# Mutating a nanobody against a Corynebacterium sortase

The target is a sortase from Corynebacterium, possibly just one domain of it: MRRVTAILLIPALLLAACGKKEQDDVSAPAPETSISTSTTATPTPTKMENQSPPPATVGGFEMDGPAPVVGAQFASMPYELPLNPAGPQESMVRWVEGWGQNPSTVEQGTMYVLGHAWGQQKLVFNSISEVVTAAVNLNEPPQQVPAASGGTVGRYASDVLNGSRITMKDAAGNERVWIVDNAWLVDKYDAIEDAELMNENDKGRIILIACSVSGTQDLGYNVIVSGHLA

The starting binder is a 120-residue nanobody: EVQLVESGGGLVQPGGSLRLSCAASGFTFSLYTMAWFRQAPGKEREFVAESNPGGSLRYGASVVGRFTMSRDDSKNTVYLQMNSLRAEDTAVYYCAAVLSSFGIVGLIYWGQGTLVTVSS

Structure prediction before any mutation:
Amino acid sequence: MRRVTAILLIPALLLAACGKKEQDDVSAPAPETSISTSTTATPTPTKMENQSPPPATVGGFEMDGPAPVVGAQFASMPYELPLNPAGPQESMVRWVEGWGQNPSTVEQGTMYVLGHAWGQQKLVFNSISEVVTAAVNLNEPPQQVPAASGGTVGRYASDVLNGSRITMKDAAGNERVWIVDNAWLVDKYDAIEDAELMNENDKGRIILIACSVSGTQDLGYNVIVSGHLA
Amino acid sequence: EVQLVESGGGLVQPGGSLRLSCAASGFTFSLYTMAWFRQAPGKEREFVAESNPGGSLRYGASVVGRFTMSRDDSKNTVYLQMNSLRAEDTAVYYCAAVLSSFGIVGLIYWGQGTLVTVSS
Repeated sequence: MRRVTAILLIPALLLAACGKKEQDDVSAPAPETSISTSTTATPTPTKMENQSPPPATVGGFEMDGPAPVVGAQFASMPYELPLNPAGPQESMVRWVEGWGQNPSTVEQGTMYVLGHAWGQQKLVFNSISEVVTAAVNLNEPPQQVPAASGGTVGRYASDVLNGSRITMKDAAGNERVWIVDNAWLVDKYDAIEDAELMNENDKGRIILIACSVSGTQDLGYNVIVSGHLA
Repeated sequence: EVQLVESGGGLVQPGGSLRLSCAASGFTFSLYTMAWFRQAPGKEREFVAESNPGGSLRYGASVVGRFTMSRDDSKNTVYLQMNSLRAEDTAVYYCAAVLSSFGIVGLIYWGQGTLVTVSS
């Protein structure tokens, strides 16, 4: 009964992206969505200094603070299971089209942004994975928070990234900035039950998602960073 | 049509050992995380072990050090070697094939389960 909750019944197209292992990546189409450019149709005319138009859906991504992300780019990805953000894995993060908001509409709810992390290679979200994972104690019982289906789900929260600034900026210089206000690990089998994580209606919120790794080992958690528009 | 068929369950005395197998078909085995879960009567299903693509392993806290998972991609089969069994290990053991890079919107295929009873 509870198996049919948020799980889509889609025939398998898979690419495992967490925990760098030998990839059989050839079979999963990285569905390059050609719609990533389709359109903030006409930006307002000319001099936009009195208005802050939203950024386009492609541009530069960065985060400051103790887990910096520098030199990254953002674009879309489709909401197709399994979620596997297309590369380059060292520098690309992907907002999920069809799950929550895009960079232009984020005032209306949550935007979900995915990026790879891998143990010894420096992938785009390695800094986030390493810093947040090191800031929690996996040997303690997890904190219990509300589950979407009732009851609770366990997770490990930390304020280690609070105050970090996340910026998405397009080629025209239009940008949005979020301030990080939470970070946590949640077991990958439990993430769909994390009511806070899955809340698409939290206005102005960005959620970053990476794998948790230690050395070369996948620890089985998603690493979550939450922030709200500045 | 995805199929996962567990075998090797049975009755064993405390301190004993059992080896479970799960034969898989209907999907590209090397692309899936393969996992073992168990469910004791009246309890929620509990994570036991997983083997990610490429072979990295993870274990539940209650079994680490006693159980060993392995996978044989040439036979599309995973195994669970269970040593030092305790009464608390009594459960139906399920094989699972998991489609998820991030765990949040994964698709999970389940086997039918095999019963393990640890009893003196």

At the starting site, the binder's CDR3 loop lies against largely hydrophobic target residues, including L83, W99, L114 and I209. CDR2 meets a charged patch formed by the target's D187, K188 and D218, while the binder's F37, F47 and V98 gather around the target's Y189. Numbering runs sequentially along each chain and follows no antibody scheme.

Every structure and outcome here is a computed prediction, and none is a laboratory measurement. In each round, a script mutates the running best and the variant is compared with it.

## CDR3 and its partners in CDR2

How do S101K and F102M, the first round's mutations, alter the interaction? It is predicted to be diminished. The binder's S101 hydrogen bonds to the backbone of the target's L15 and L83, and F102 rests against C18, L83, P85, L114 and C211. The variant has no reliable placement on the target. Losing either a compact hydroxyl or a broad ring could be responsible.

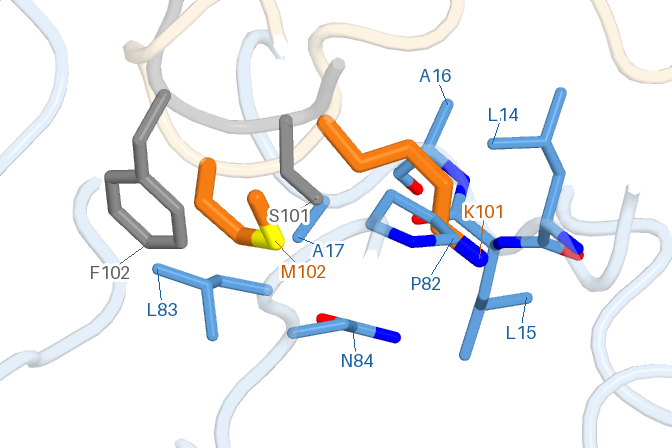
F102M and S101K laid onto the earlier pose near the target's L15, A16 and L83, with old side chains gray, new ones orange and target residues blue. Dashes in these pictures mark polar contacts in a single prediction; the text counts only contacts that most of the models share.

Do R58E and I104V reduce affinity? Yes, predicted affinity falls sharply, and no convincing pose emerges. The binder's R58 forms a salt bridge with the target's D187, which glutamate would turn into a repulsion. Valine also shortens a side chain that nestles among the target's W99, A191, L197, M198 and I209. Both are plausible costs.

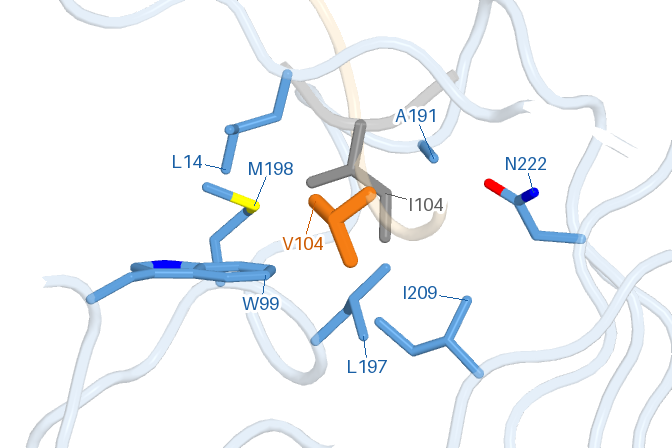
I104V with the target's W99, A191, L197, M198 and I209.

Does L99H affect binding? It seems to: modelled binding weakens greatly. The binder's L99 only grazes the target's P82, yet with histidine the complex can no longer be placed with confidence. So light a contact doesn't explain the result, though the position may need a nonpolar side chain.

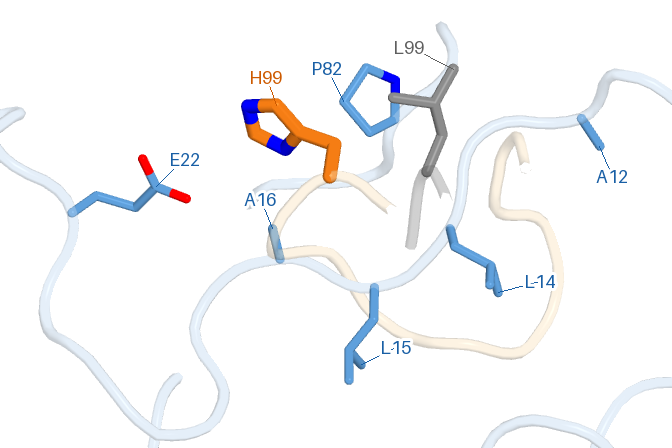
L99H near the target's L14, L15 and P82.

What do R58F and L99A do to the interaction? They are predicted to diminish it severely, leaving the pose uncertain. Phenylalanine cannot reproduce the binder's salt bridge to the target's D187, and alanine removes most of the side chain beside the target's P82. This round cannot apportion the damage.

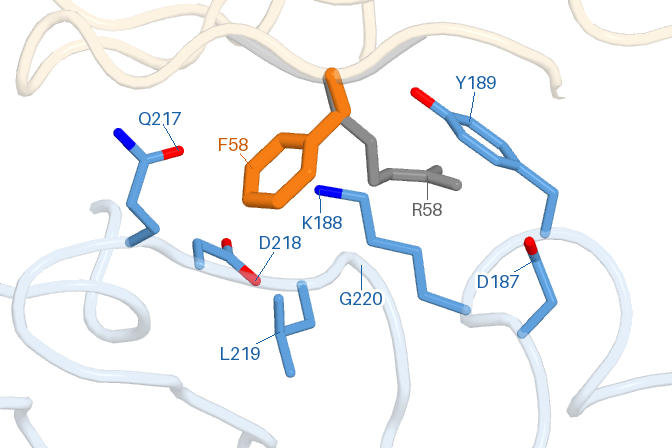
R58F laid onto the earlier pose, by the target's D187, K188 and G220.

Do S56F and V105I lower affinity? Yes, computed affinity decreases. The binder's S56 has no consistent partner, while V105 sits against the target's Y79, L81 and L83. Both mutations add bulk, so crowding is possible, but the variant yields no dependable structure in which to check.

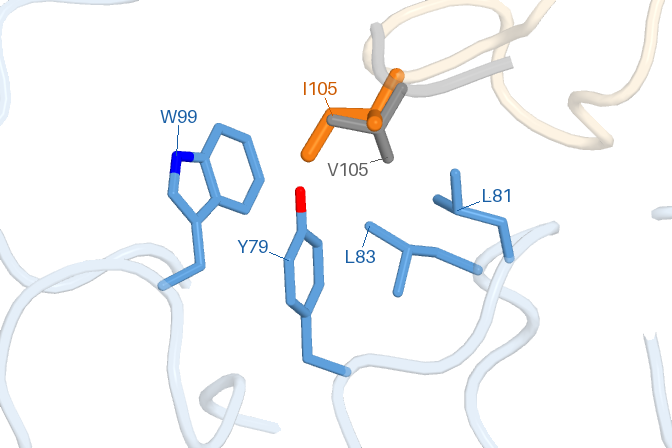
V105I beside the target's Y79, L81 and L83.

Do E50Y and G106P change how the binder binds? They appear to: predicted binding is much weaker, with no trustworthy pose. The binder's E50 pairs with the target's K188 and hydrogen bonds to Y189, although it also lies near the like-charged D218. Tyrosine gives up that salt bridge. The binder's G106 makes no lasting contact, but proline could restrict the shape of CDR3.

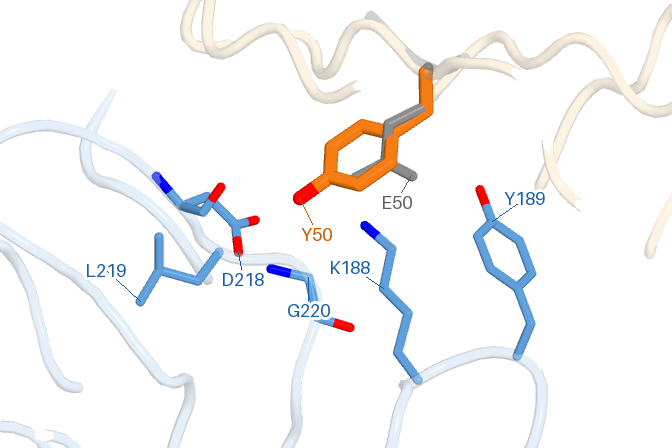
E50Y laid onto the earlier pose, among the target's K188, Y189 and D218.

## The middle of CDR3

How does G103W alter the interaction? The modelled interaction is diminished, and its geometry becomes uncertain. The binder's G103 just brushes the target's K188 and N222. Tryptophan may be too large for that space, or the loop may need a backbone turn that only glycine makes easily.

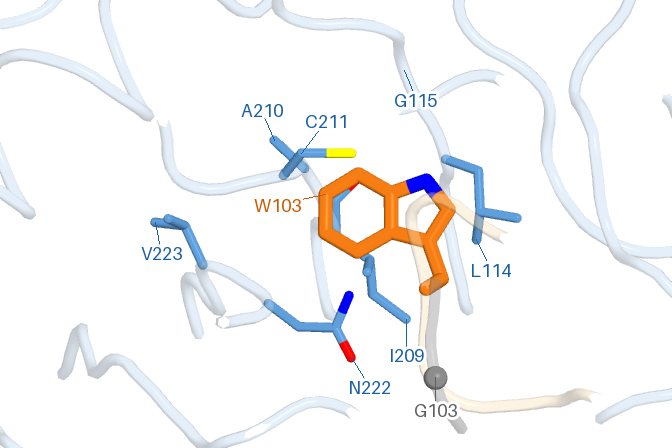
G103W laid onto the earlier pose, near the target's L114, I209, C211 and N222.

Does Y32I together with G103W reduce affinity? Yes, predicted affinity drops steeply, again without a settled pose. G103W alone does less harm, which suggests that Y32I adds a cost. The binder's Y32, in CDR1, has no regular contact with the target, so its role may be to support the neighboring loops.

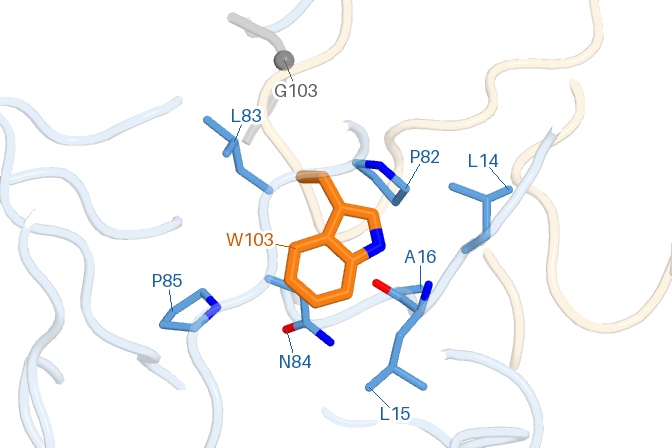
G103W laid onto the earlier pose, with the target's L15, P82, L83 and P85.

Do R58Q and I104Y affect binding? They seem to: computed binding weakens greatly, and the binder finds no clear position. Glutamine lacks the charge that pairs with the target's D187. Tyrosine brings a large ring and a hydroxyl to the nonpolar patch around the target's W99 and I209. Either could be the problem.

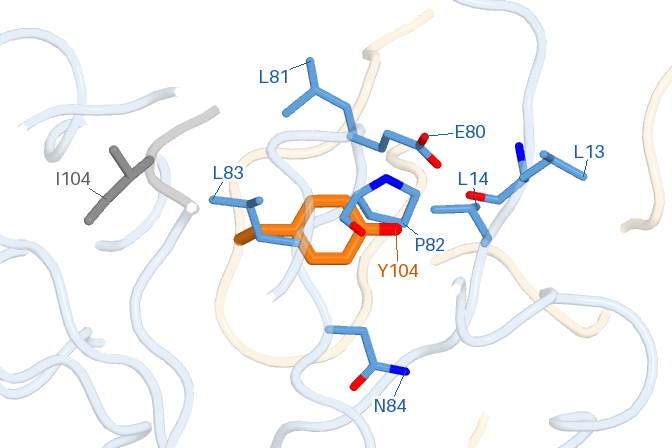
I104Y laid onto the earlier pose, near the target's L81, P82 and L83.

What happens to the interaction with N52G and F102R? It is predicted to be heavily diminished, and no credible complex forms. Glycine removes the binder side chain that hydrogen bonds to the target's D218. Arginine puts a charge where a phenyl ring meets the target's L83, P85 and L114, probably a poor match.

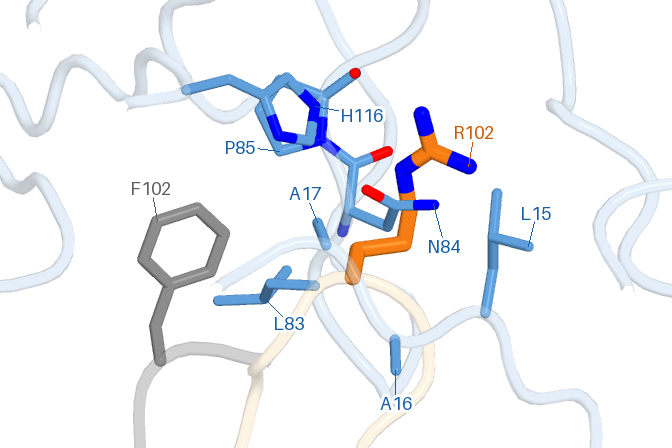
F102R laid onto the earlier pose, by the target's L83, P85 and H116.

Do F102Y and G106L reduce affinity? No, predicted affinity increases, and the binder adopts a different pose. Y102 keeps the target's P85 and L114 but trades C18, L83 and C211 for M77, R94, G115 and H116. Tyrosine may suit these more polar surroundings because it keeps the ring while adding a hydroxyl. L106 reaches the target's Y79 and L81, where glycine offered nothing. Neither mutation can take sole credit, and both carry forward into the new running best.

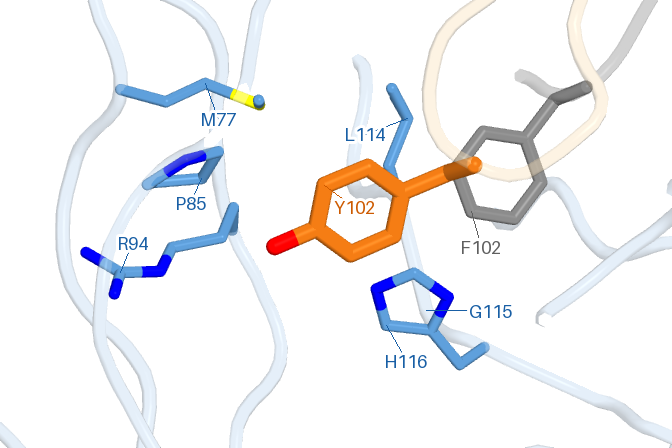
F102Y, with the old binder laid onto the new pose, among the target's M77, R94, L114 and H116.

## CDR2 and the flanks of CDR3

Does P53Y affect binding in this round? It doesn't appear to: predicted binding stays about level, although the pose changes. The binder's P53 has no stable contact, and tyrosine only skims the target's D24, apparently too little to matter. The running best keeps proline.

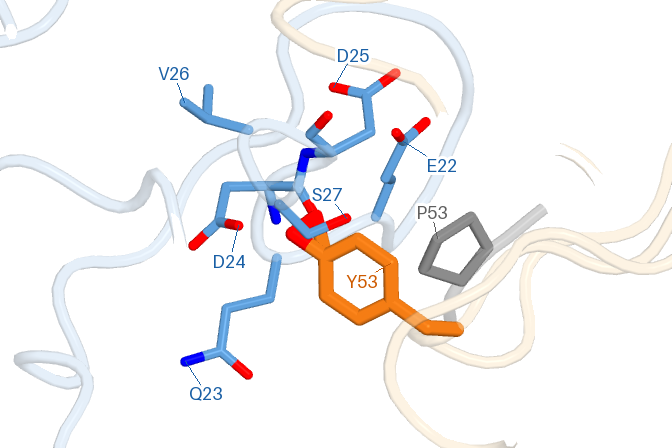
P53Y near the target's Q23, D24 and D25.

How do I104T and I108P alter the interaction? It is greatly diminished in the prediction, with the binder in another pose. The binder's I104 leans on the target's I209, whereas the smaller, polar threonine merely brushes N222. At binder position 108, a faint contact with the target's Y189 becomes a faint one with L81. Lost hydrophobic packing is a plausible cause, as is proline's constraint on the loop.

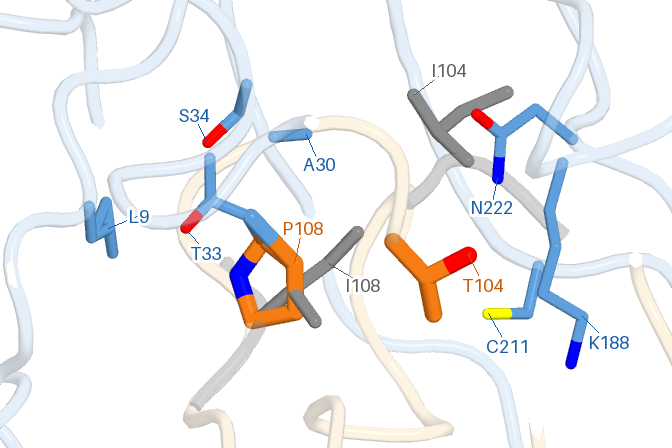
I104T and I108P, with the old binder laid onto the new pose, near the target's K188, C211 and N222.

Does E50W lower affinity? Yes, modelled affinity plunges, and the pose is left unresolved. This mutation comes alone, so the loss belongs to binder position 50. Tryptophan cannot form the salt bridge to the target's K188 and may crowd Y189. As with E50Y, escaping the negative charge of the target's D218 does not seem to compensate.

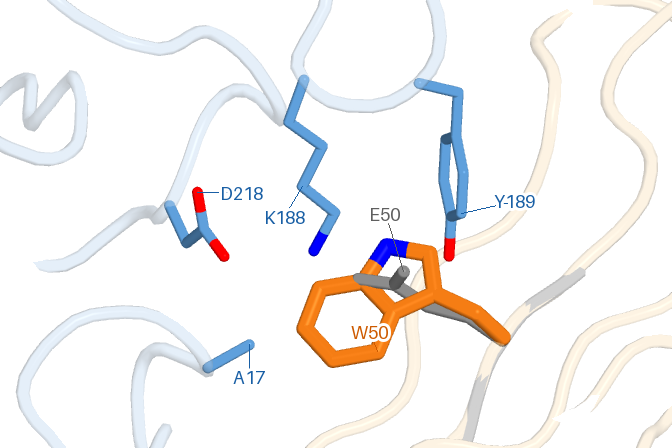
E50W laid onto the earlier pose, beside the target's K188, Y189 and D218.

Do L99F and V105T affect binding? They don't appear to: computed binding is roughly unchanged. In the running best, the binder's L99 lies against the target's L81 and P82, and V105 against K188 and Y189. After a shift in pose, F99 meets L13 and L81, T105 hydrogen bonds to the K188 backbone, and the binder's L106 loses L81. Gains and losses may cancel, and neither mutation is kept.

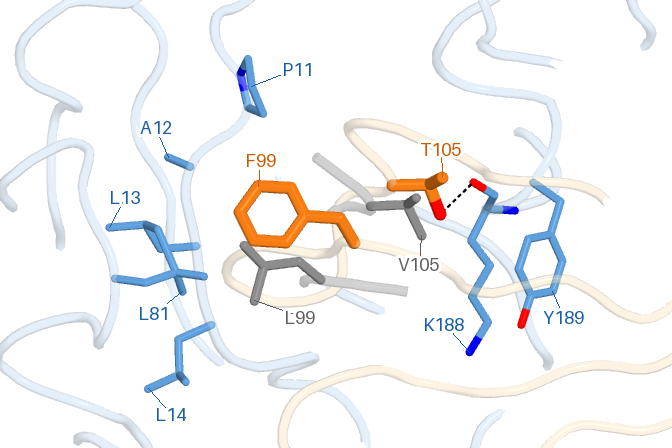
L99F and V105T with the target's L13, L81, K188 and Y189.

## Position 104 and the outer loops

How does I104L alter the interaction? It is predicted to be strongly enhanced. Isoleucine here contacts the target's I209, while leucine reaches both I209 and W99. The pose shifts too: the binder's S101 regains its hydrogen bond to the target's L83 backbone, and L106 lets go of L81. The two side chains are the same size, but leucine branches farther from the backbone, which probably fits this patch better. I104L joins the running best.

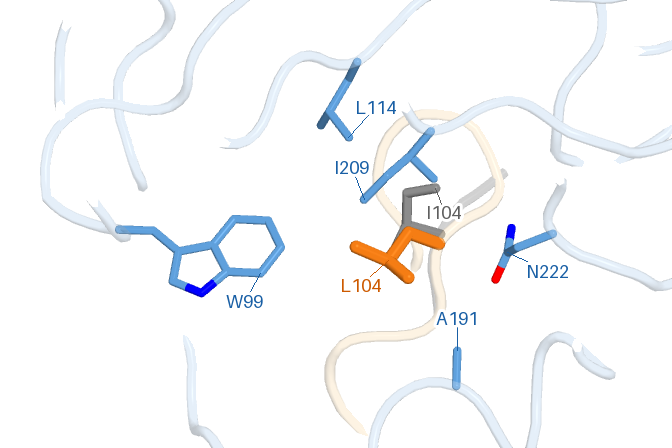
I104L among the target's W99, L114, I209 and N222.

Do T28F and S56I reduce affinity? No, predicted affinity rises, with another shift in pose. Binder position 28 has no persistent target contact before or after. S56 touches the target's L15 and hydrogen bonds to the A16 backbone, and isoleucine keeps neither contact. The contacts therefore don't explain the gain. Both mutations are kept.

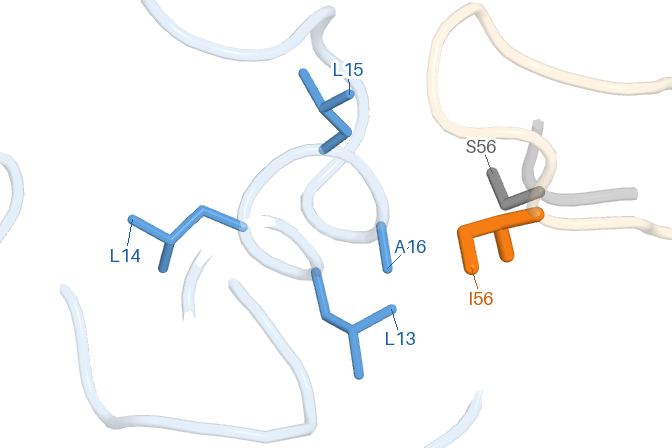
S56I near the target's L14, L15 and A16.

## What this sortase wants

The overall best carries T28F, S56I, F102Y, I104L and G106L. It is predicted to bind far better than the start, with a confidently modelled interface: EVQLVESGGGLVQPGGSLRLSCAASGFFFSLYTMAWFRQAPGKEREFVAESNPGGILRYGASVVGRFTMSRDDSKNTVYLQMNSLRAEDTAVYYCAAVLSSYGLVLLIYWGQGTLVTVSS

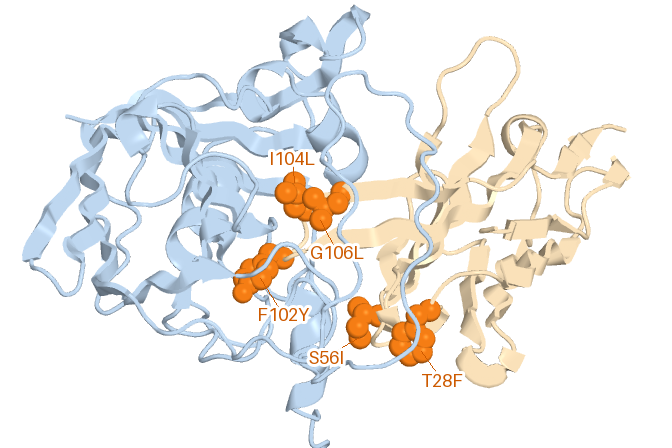
The whole final complex, with the target pale blue, the binder pale orange and side chains that differ from the start as orange spheres.

The predictions favor a CDR3 that fits the target's hydrophobic surfaces closely. Binder position 104 has the clearest preference: leucine against the target's W99 and I209. Valine, threonine and tyrosine there appear only in much poorer variants, though always with a second mutation. Position 102 seems to want an aromatic ring, with tyrosine lying against the target's M77, R94, L114, G115 and H116.

Around these, the predictions favor small residues. The binder's S101 hydrogen bonds to the target's L83 backbone, and the backbone of G103 bonds to N222. Position 99 suits a sizeable nonpolar side chain, with leucine meeting the target's P45, L81 and L83.

The other anchor is the target's K188 and Y189. The binder's F37, F47, V98, V105 and I108 surround the tyrosine, and E50 supplies a favored negative charge for the lysine. R58 is less certain: every variant replacing it fares much worse, but each has another mutation, and in the final pose it rests on the target's G220 near the like-charged K188. The kept residues at 28, 56 and 106 have no clear contact role in that pose.

The predictions argue most directly against tryptophan at binder positions 50 and 103 and histidine at 99. More tentatively, they discourage replacing Y32, putting charge at 101 or 102, or adding proline at 106 or 108.